# Side-chain replacements in a nanobody designed against Pseudomonas valyl-tRNA synthetase

The target is valyl-tRNA synthetase from Pseudomonas, possibly a single domain of it: MRKTWIALMPLVIAGVAHSAQAKELATQDQYMCSWGAGTAARAQELKLSGVSLYAARQKIQVYKFAKSWMRMMALGITEQTYDSPSRFKPTAVRQSFYEDCVRYKLARK

The starting nanobody, numbered sequentially along its chain, is: EVQLVESGGGLVQAGESLRLSCAASGSIFFIFEMGWYRQPPGKQREGVAAISGSGSTTYAESVKGRFAISKANAKNTVYLQMNSLRPEDTAVYYCKVGKWFSEYWGQGTQVTVSS

In silico complex, binder last:
Amino acid sequence: MRKTWIALMPLVIAGVAHSAQAKELATQDQYMCSWGAGTAARAQELKLSGVSLYAARQKIQVYKFAKSWMRMMALGITEQTYDSPSRFKPTAVRQSFYEDCVRYKLARK
Amino acid sequence: EVQLVESGGGLVQAGESLRLSCAASGSIFFIFEMGWYRQPPGKQREGVAAISGSGSTTYAESVKGRFAISKANAKNTVYLQMNSLRPEDTAVYYCKVGKWFSEYWGQGTQVTVSS
Repeated sequence: MRKTWIALMPLVIAGVAHSAQAKELATQDQYMCSWGAGTAARAQELKLSGVSLYAARQKIQVYKFAKSWMRMMALGITEQTYDSPSRFKPTAVRQSFYEDCVRYKLARK
Repeated sequence: EVQLVESGGGLVQAGESLRLSCAASGSIFFIFEMGWYRQPPGKQREGVAAISGSGSTTYAESVKGRFAISKANAKNTVYLQMNSLRPEDTAVYYCKVGKWFSEYWGQGTQVTVSS
């Protein structure tokens, strides 16, 4: 089953009863970080499969995203993914994006 | 978290060369831009050289033709070859790497060029 551009939202916080006081990412930011991570992983899959950046961009341009910001973000993430020479597994790319996104969003609060 | 280890600094005489290295470790997946900055004594930190994920390089005008940035992608390591060193190149040199959103900085390595 092919999942295109729909990210899972990880809602499970580690099993420590941390007082909510530990910085928590807002639900909107969690969704965006999860969706972006999925987008980065998909872009890496395309790159590793030998799909050109041009072809990957064309797929994004014709895809019907649920929200307008998603296309712009997908284009940017895909270009950034292709700019890297890294051939890490898509799962590692997903994790890398998610962790960095969360760290960045929390640092700005 | 990305940790950066800089090396290769030291004391040299004008006209000599040094090669700085910066190795990224820890959560090193998907590092994009890497670069070098320097802070001369009593001055603000300034950009020296940068290399993009695709290998495109940029240099400060004051170092063009004398410094060369390069990287070893498999090692997530960036290098700065510094030739024809001058006293005004004396500074603490910092490595910087960028991931998707965040920037990470090294602790710095001292370069001192005596006349």

All structures and effects on binding come from a structure prediction model's assessment of the interface, not from measurement.

## CDR1 and the CDR3 flanks

Round 1 models phenylalanine 29 to leucine with tyrosine 104 to phenylalanine, and the pair appears to enhance binding. In CDR1, Leu29 keeps the hydrophobic contact with target Phe88, so an aromatic ring seems unnecessary there. In CDR3, the binder's Tyr104 grazes target Asp100 and Arg103, whereas Phe104 grazes only Arg103. These small shifts do not explain the gain. The variant becomes the current lead.

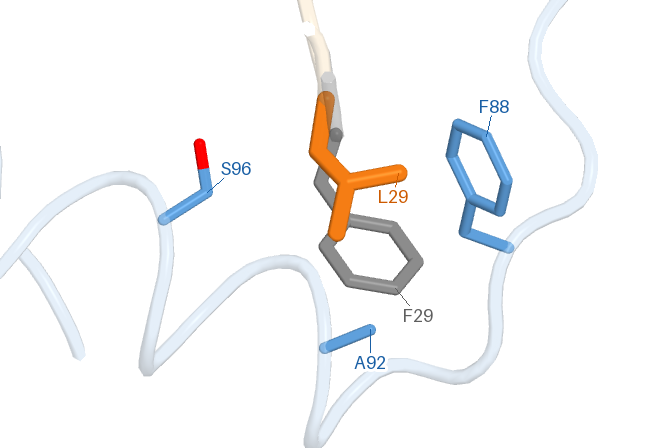
Phenylalanine 29 to leucine beside target Phe88, Ala92 and Ser96, with the old side chain gray, the new one orange and target residues blue. Each close-up shows one of several predicted models, with close polar atoms joined by dashes; the discussion ignores those that don't recur across predictions.

In round 2, the predicted outcome of glycine 98 to arginine with serine 102 to asparagine is an improvement. Asn102 preserves the serine's hydrogen bonds to target Asp100, adds bonding to that residue's backbone, and rests against target Asp100, Arg103 and Tyr104. Its longer amide, both donor and acceptor, plausibly suits this polar surface. Position 98 has no stable contact before or after, although its contribution cannot be separated. Both replacements are carried forward.

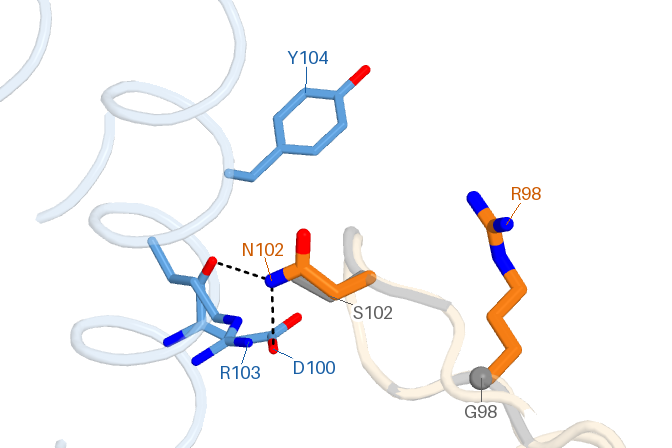
Serine 102 to asparagine and glycine 98 to arginine, with target Asp100, Arg103 and Tyr104.

## The center of CDR3 and neighboring loops

As for round 3, tryptophan 100 to methionine with asparagine 102 to alanine, the binder is predicted to bind far worse. The model cannot place it reliably. In the current lead, Trp100 lies against target Ala40, Gln80, Thr81, Val93, Phe97 and Asp100 and hydrogen-bonds to Ser96. Methionine lacks the broad ring and its donor, while alanine lacks the amide that engages target Asp100. Either loss could be responsible.

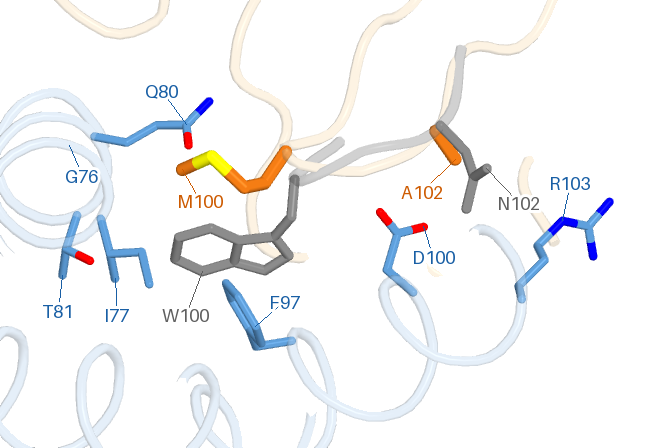
Tryptophan 100 to methionine and asparagine 102 to alanine, laid onto the earlier pose near target Gln80, Thr81, Phe97, Asp100 and Arg103.

Round 4 models phenylalanine 32 to tyrosine with asparagine 102 to tyrosine, which appears to impair binding severely. In CDR1, Tyr32 keeps target Gln80 but trades Ser84 for Asp83. Tyr102 contacts target Asp100, Cys101 and Tyr104 without the asparagine's hydrogen bonds, and the backbones of binder Trp100 and Phe101 also release Asp100. A bulky ring may disturb this network, and a new salt bridge from binder Lys99 to Asp100 does not compensate.

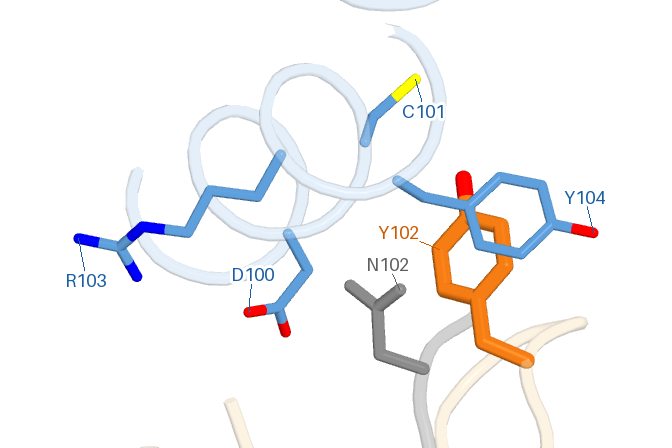
Asparagine 102 to tyrosine beside target Asp100, Cys101, Arg103 and Tyr104.

In round 5, the computed outcome of phenylalanine 101 to tyrosine with phenylalanine 104 to leucine is a large loss. Tyr101 retains the contacts with target Phe97, Cys101 and Tyr104 and the backbone bond to Asp100, while Leu104 loses the contact with target Arg103. A hydroxyl may be costly in the largely hydrophobic surroundings of position 101, but the contacts alone do not explain so large a drop.

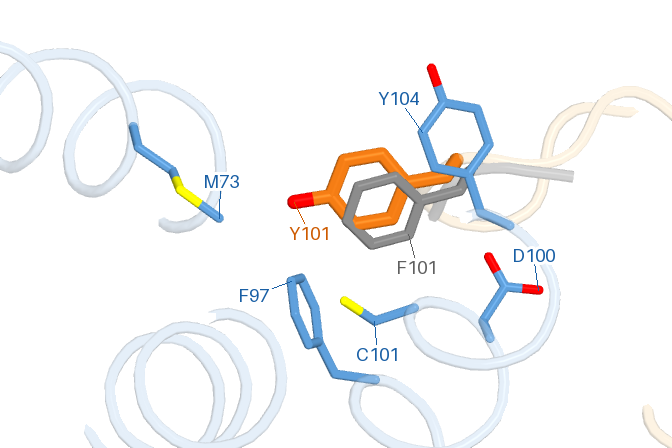
Phenylalanine 101 to tyrosine among target Met73, Phe97, Asp100, Cys101 and Tyr104.

As for round 6, glycine 53 to arginine with phenylalanine 104 to tryptophan, modeled binding ends up much weaker. In CDR2, the Gly53 backbone hydrogen-bonds to target Asp83. Arg53 instead leans on Ser84 without forming a salt bridge, and binder Ser54 loses backbone bonding to Asp83. A long side chain may crowd this close approach. Trp104 gives up target Arg103 and only brushes Asp100.

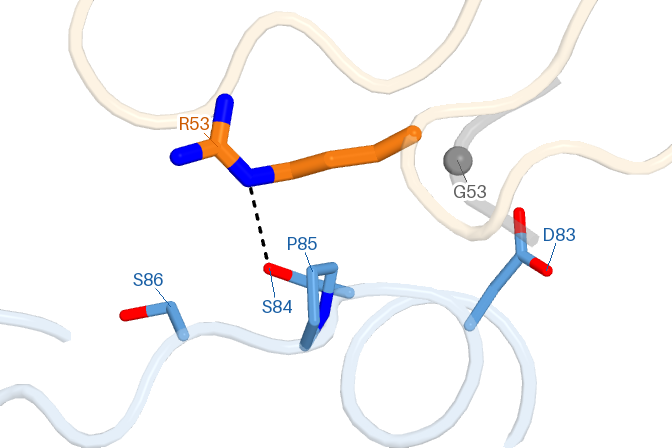
Glycine 53 to arginine beside target Asp83, Ser84, Pro85 and Ser86.

Round 7 models tryptophan 100 to phenylalanine with phenylalanine 104 to tyrosine, and binding appears greatly impaired. No dependable pose emerges. Phenylalanine is aromatic, but it covers less surface than tryptophan and cannot donate a side-chain hydrogen bond to target Ser96. It is the likelier cause, since the starting design adopts a pose with tyrosine at 104.

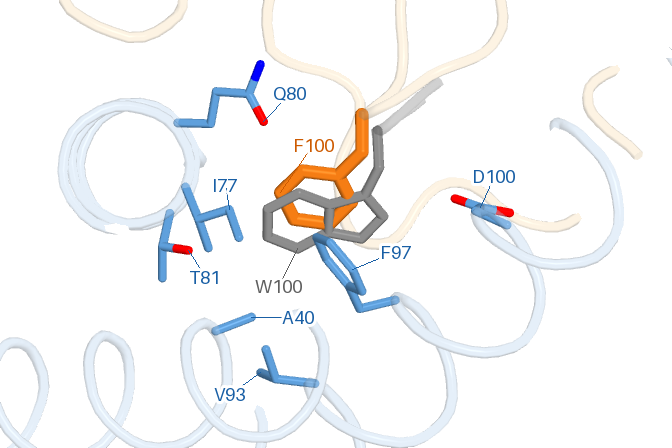
Tryptophan 100 to phenylalanine, with target Ala40, Ile77, Gln80, Thr81, Val93, Phe97 and Asp100.

## CDR2 and its surroundings

In round 8, the predicted outcome of phenylalanine 32 to leucine with glycine 53 to asparagine is a loss. Leu32 keeps target Gln80 but no longer reaches Ser84. Asn53 sits against target Ser84 and Pro85 and gives up the glycine's backbone bond to Asp83. The resemblance to Arg53 suggests that room is limited here, though neither replacement is isolated.

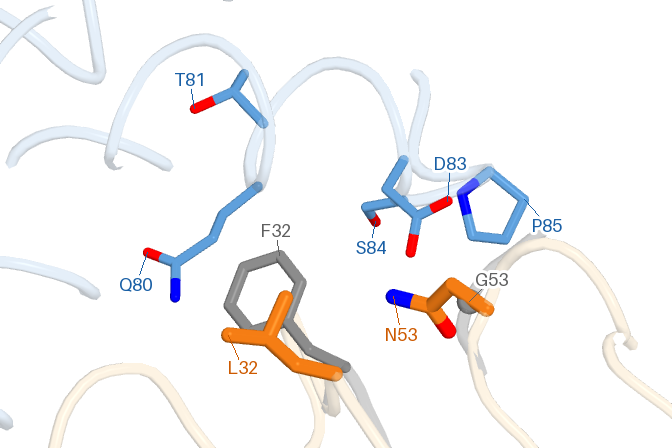
Glycine 53 to asparagine and phenylalanine 32 to leucine, with target Gln80, Asp83, Ser84 and Pro85.

As for round 9, glycine 53 to alanine with phenylalanine 104 to tyrosine, the binder is expected to bind about as well as before. Ala53 only skims target Pro85, and both it and binder Ser54 lose their hydrogen bonds to Asp83. The binder's Tyr104 adds hydrogen bonds to target Asp100 and Arg103, so the effects may cancel. This tolerance of tyrosine further implicates position 100 in round 7. The current lead is unchanged.

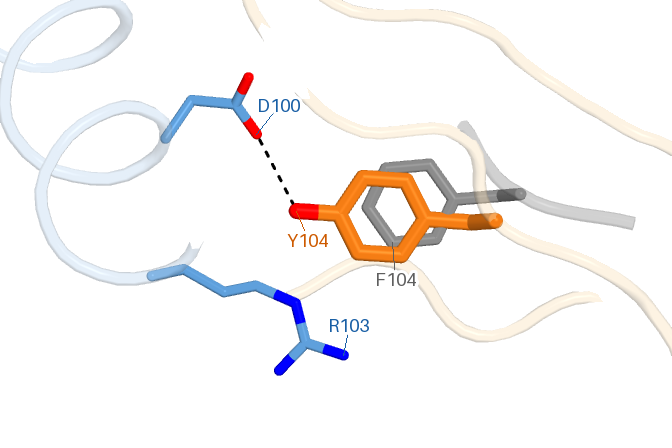
Phenylalanine 104 to tyrosine beside target Asp100 and Arg103.

## CDR1 and the hydrophobic surface

Round 10 models leucine 29 to valine with lysine 99 to arginine, which appears to weaken binding sharply. Val29 keeps target Phe88 and adds Val93 and Ser96. The binder's Lys99 only grazes target Gln80, Ser96 and Asp100, whereas Arg99 forms a salt bridge with Asp100. Binder Asn102 loses contact with target Tyr104, but the mostly favorable-looking changes leave the result unexplained.

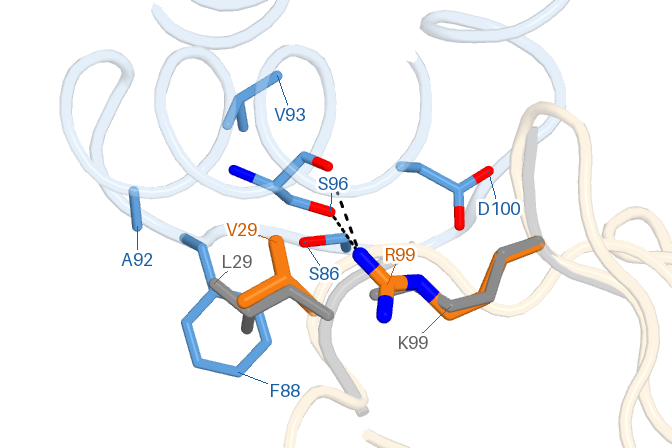
Leucine 29 to valine and lysine 99 to arginine, with the old binder laid onto the new pose near target Phe88, Val93, Ser96 and Asp100.

In round 11, the computed outcome of phenylalanine 30 to leucine with glycine 53 to alanine is an improvement. Leu30 keeps target Val93 while leaving Ser86 and Phe88. Ala53 exchanges the backbone bond to target Asp83 for contact with Ser84, and binder Ser54 loses its backbone bonds to Asp83. Because Ala53 also appears in the neutral round 9, a better fit of the smaller Leu30 is a plausible but unproven explanation. Both replacements enter the current lead.

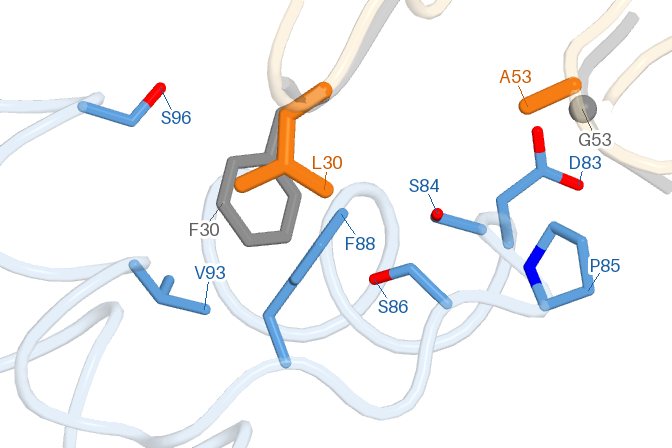
Phenylalanine 30 to leucine and glycine 53 to alanine, with target Asp83, Ser84, Ser86, Phe88 and Val93.

As for round 12, leucine 29 to glycine with tryptophan 100 to histidine, predicted binding ends up far worse. The binder's placement becomes uncertain. In the current lead, Leu29 touches target Phe88 and Ala92 and bonds to Ser96 through its backbone, and glycine removes its side chain entirely. Histidine offers a ring donor but much less hydrophobic surface than tryptophan. Every variant with a smaller residue at 100 lacks a reliable pose, though each carries another replacement.

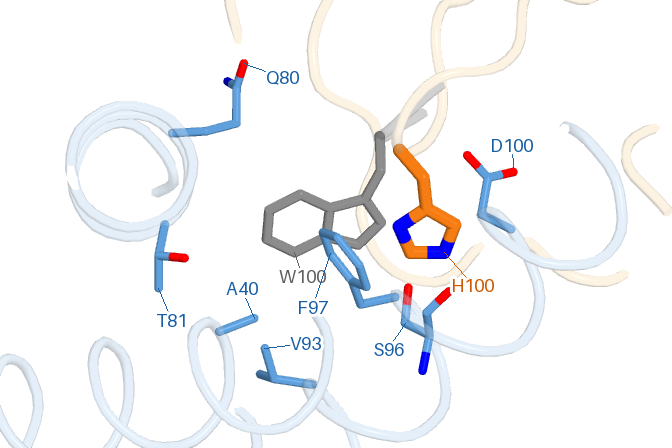
Tryptophan 100 to histidine, laid onto the earlier pose among target Ala40, Gln80, Thr81, Ser96, Phe97 and Asp100.

## CDR3 and the charged surface

Round 13 models arginine 98 to glutamine with asparagine 102 to serine, and the pair appears to impair binding. In the current lead, Arg98 hydrogen-bonds to target Gln80, a contact the shorter glutamine does not hold. Ser102 bonds to target Asp100 and Arg103 but loses the asparagine's close packing and its bond to the Asp100 backbone. The result agrees with round 2, again without separating the positions.

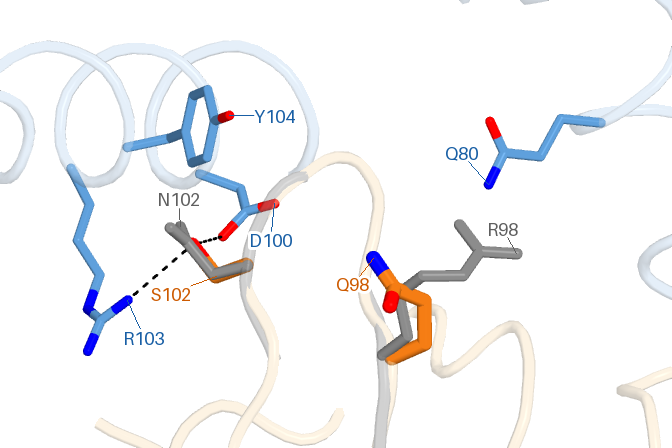
Asparagine 102 to serine and arginine 98 to glutamine, with target Gln80, Asp100, Arg103 and Tyr104.

In round 14, the predicted outcome of asparagine 102 to arginine with phenylalanine 104 to aspartate is a large loss. The model finds no trustworthy arrangement. The outgoing Asn102 bonds to target Asp100, and Phe104 rests on Arg103. Although the new charges might seem complementary, these oppositely charged target residues lie close together, so each replacement may meet repulsion as well as attraction.

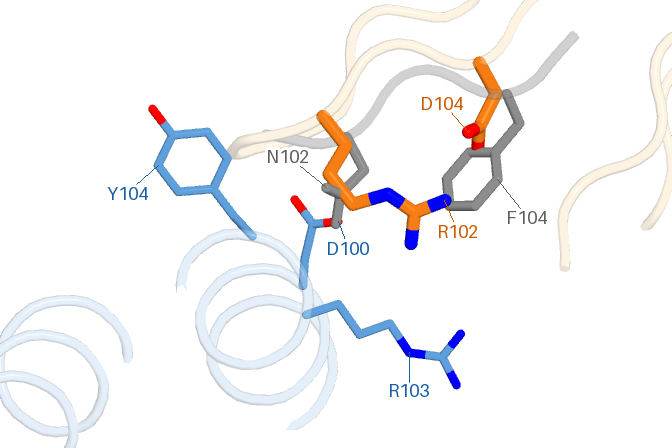
Asparagine 102 to arginine and phenylalanine 104 to aspartate, with target Asp100, Arg103 and Tyr104.

As for round 15, arginine 98 to lysine with phenylalanine 101 to tyrosine, the binder is computed to bind much worse. Lys98 preserves the charge but not the bond to target Gln80. Tyr101 keeps target Phe97 and Tyr104 but loses Cys101 and the backbone bond to Asp100, and binder Phe104 leaves Arg103. Tyr101 is shared with round 5, strengthening the inference that its hydroxyl is unwelcome.

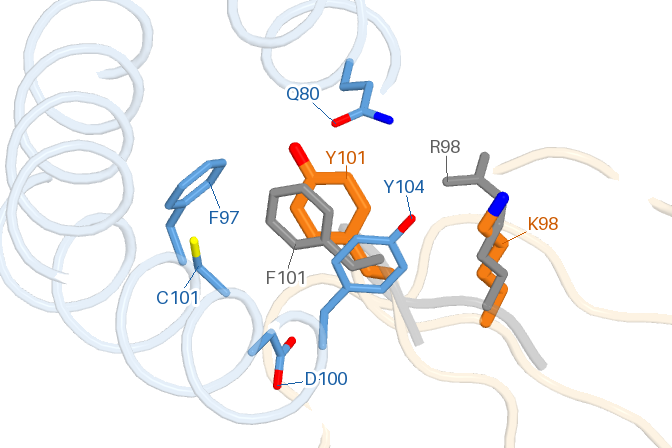
Phenylalanine 101 to tyrosine and arginine 98 to lysine, with target Gln80, Phe97, Asp100, Cys101 and Tyr104.

## Position 32, CDR2 and the CDR3 flanks

Round 16 models phenylalanine 32 to lysine with lysine 99 to glutamate, which appears to impair binding heavily. Lys32 replaces packing against target Gln80 and Ser84 with a hydrogen bond to the Gln80 backbone. Glu99 forms a salt bridge with target Arg103 but places a negative charge beside Asp100, where the lysine rested. That repulsion and the loss of nonpolar contact at 32 may both contribute.

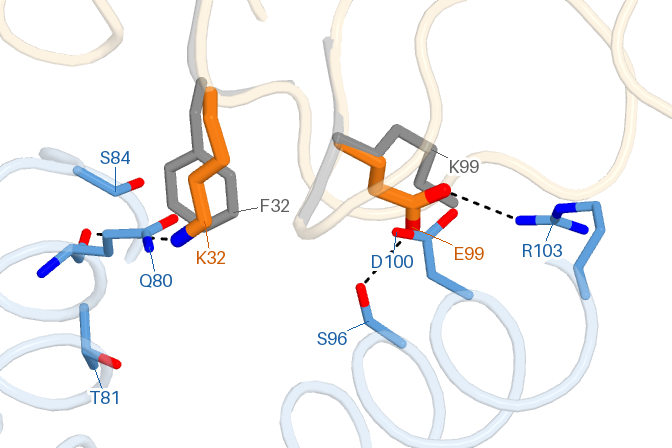
Phenylalanine 32 to lysine and lysine 99 to glutamate, with target Gln80, Ser84, Asp100 and Arg103.

In round 17, the modeled outcome of phenylalanine 32 to leucine with serine 54 to glycine is an improvement. Leu32 again keeps target Gln80 and releases Ser84. Gly54 exchanges the serine's side-chain bond to target Asp83 for backbone bonds, and binder Ser52 and Ala53 also engage Asp83. Glycine's flexibility probably lets CDR2 settle around the aspartate. Leu32's presence here points to Asn53 as the liability in round 8, although the backgrounds differ. This variant becomes the current lead.

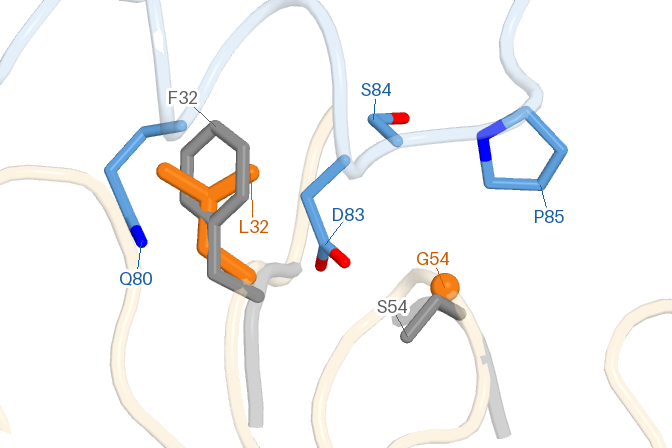
Phenylalanine 32 to leucine and serine 54 to glycine, with target Gln80, Asp83, Ser84 and Pro85.

As for round 18, lysine 99 to arginine with asparagine 102 to leucine, predicted binding ends up far weaker. Arg99 turns the lysine's contact with target Asp100 into a salt bridge but approaches the like-charged Arg103. Leu102 touches the same residues as asparagine without its hydrogen bonds, and the backbones of binder Trp100 and Phe101 release Asp100, as in round 4. Similar size is apparently insufficient without the polar amide.

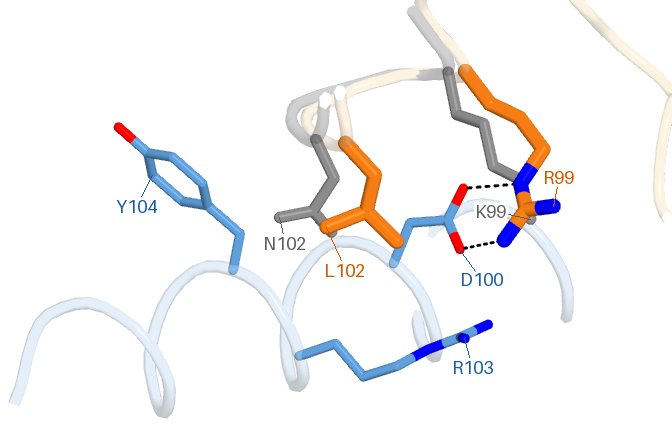
Asparagine 102 to leucine and lysine 99 to arginine, with target Asp100, Arg103 and Tyr104.

## The interface as a whole

The best design is that of round 17, which also carries the replacements of rounds 1, 2 and 11. It has a confidently modeled interface and is predicted to bind far better than the start.

Its sequence is: EVQLVESGGGLVQAGESLRLSCAASGSILLILEMGWYRQPPGKQREGVAAISAGGSTTYAESVKGRFAISKANAKNTVYLQMNSLRPEDTAVYYCKVRKWFNEFWGQGTQVTVSS

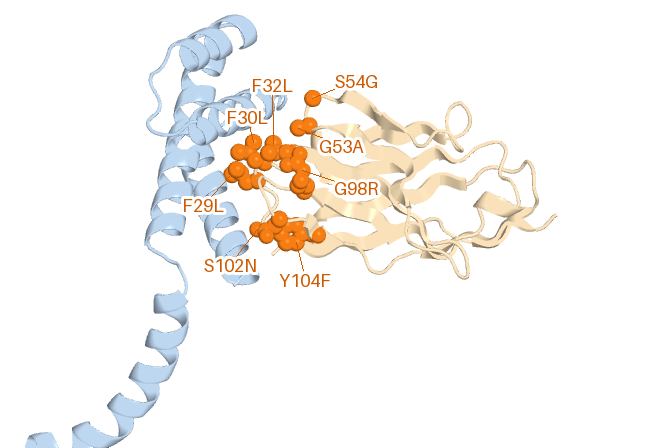
The whole complex, with the target pale blue, the binder pale orange and side chains that differ from the start as orange spheres.

Because replacements come in pairs, preferences at single positions remain inferences. The predictions favor a CDR3 core with tryptophan at 100, spanning target Ala40, Ile77, Thr81 and Phe97 and bonding to Ser96, and phenylalanine at 101 against target Phe97, Cys101 and Tyr104. They favor asparagine at 102, which joins the backbones of binder residues 100 and 101 in hydrogen-bonding to target Asp100. Around this core they prefer arginine at 98 for target Gln80, lysine at 99, and phenylalanine or possibly tyrosine at 104.

In CDR1, the predictions favor leucines at 29, 30 and 32, which together meet target Phe88, Val93 and Gln80. In CDR2, they favor the small residues Ser52, Ala53 and Gly54, which present hydrogen-bonding groups to target Asp83. They disfavor smaller residues at 100, a hydroxyl at 101, nonpolar or bulky residues at 102 and side chains larger than alanine at 53. New salt bridges to target Asp100 or Arg103 are no guide to improvement, since every variant that gains one is predicted to bind far worse.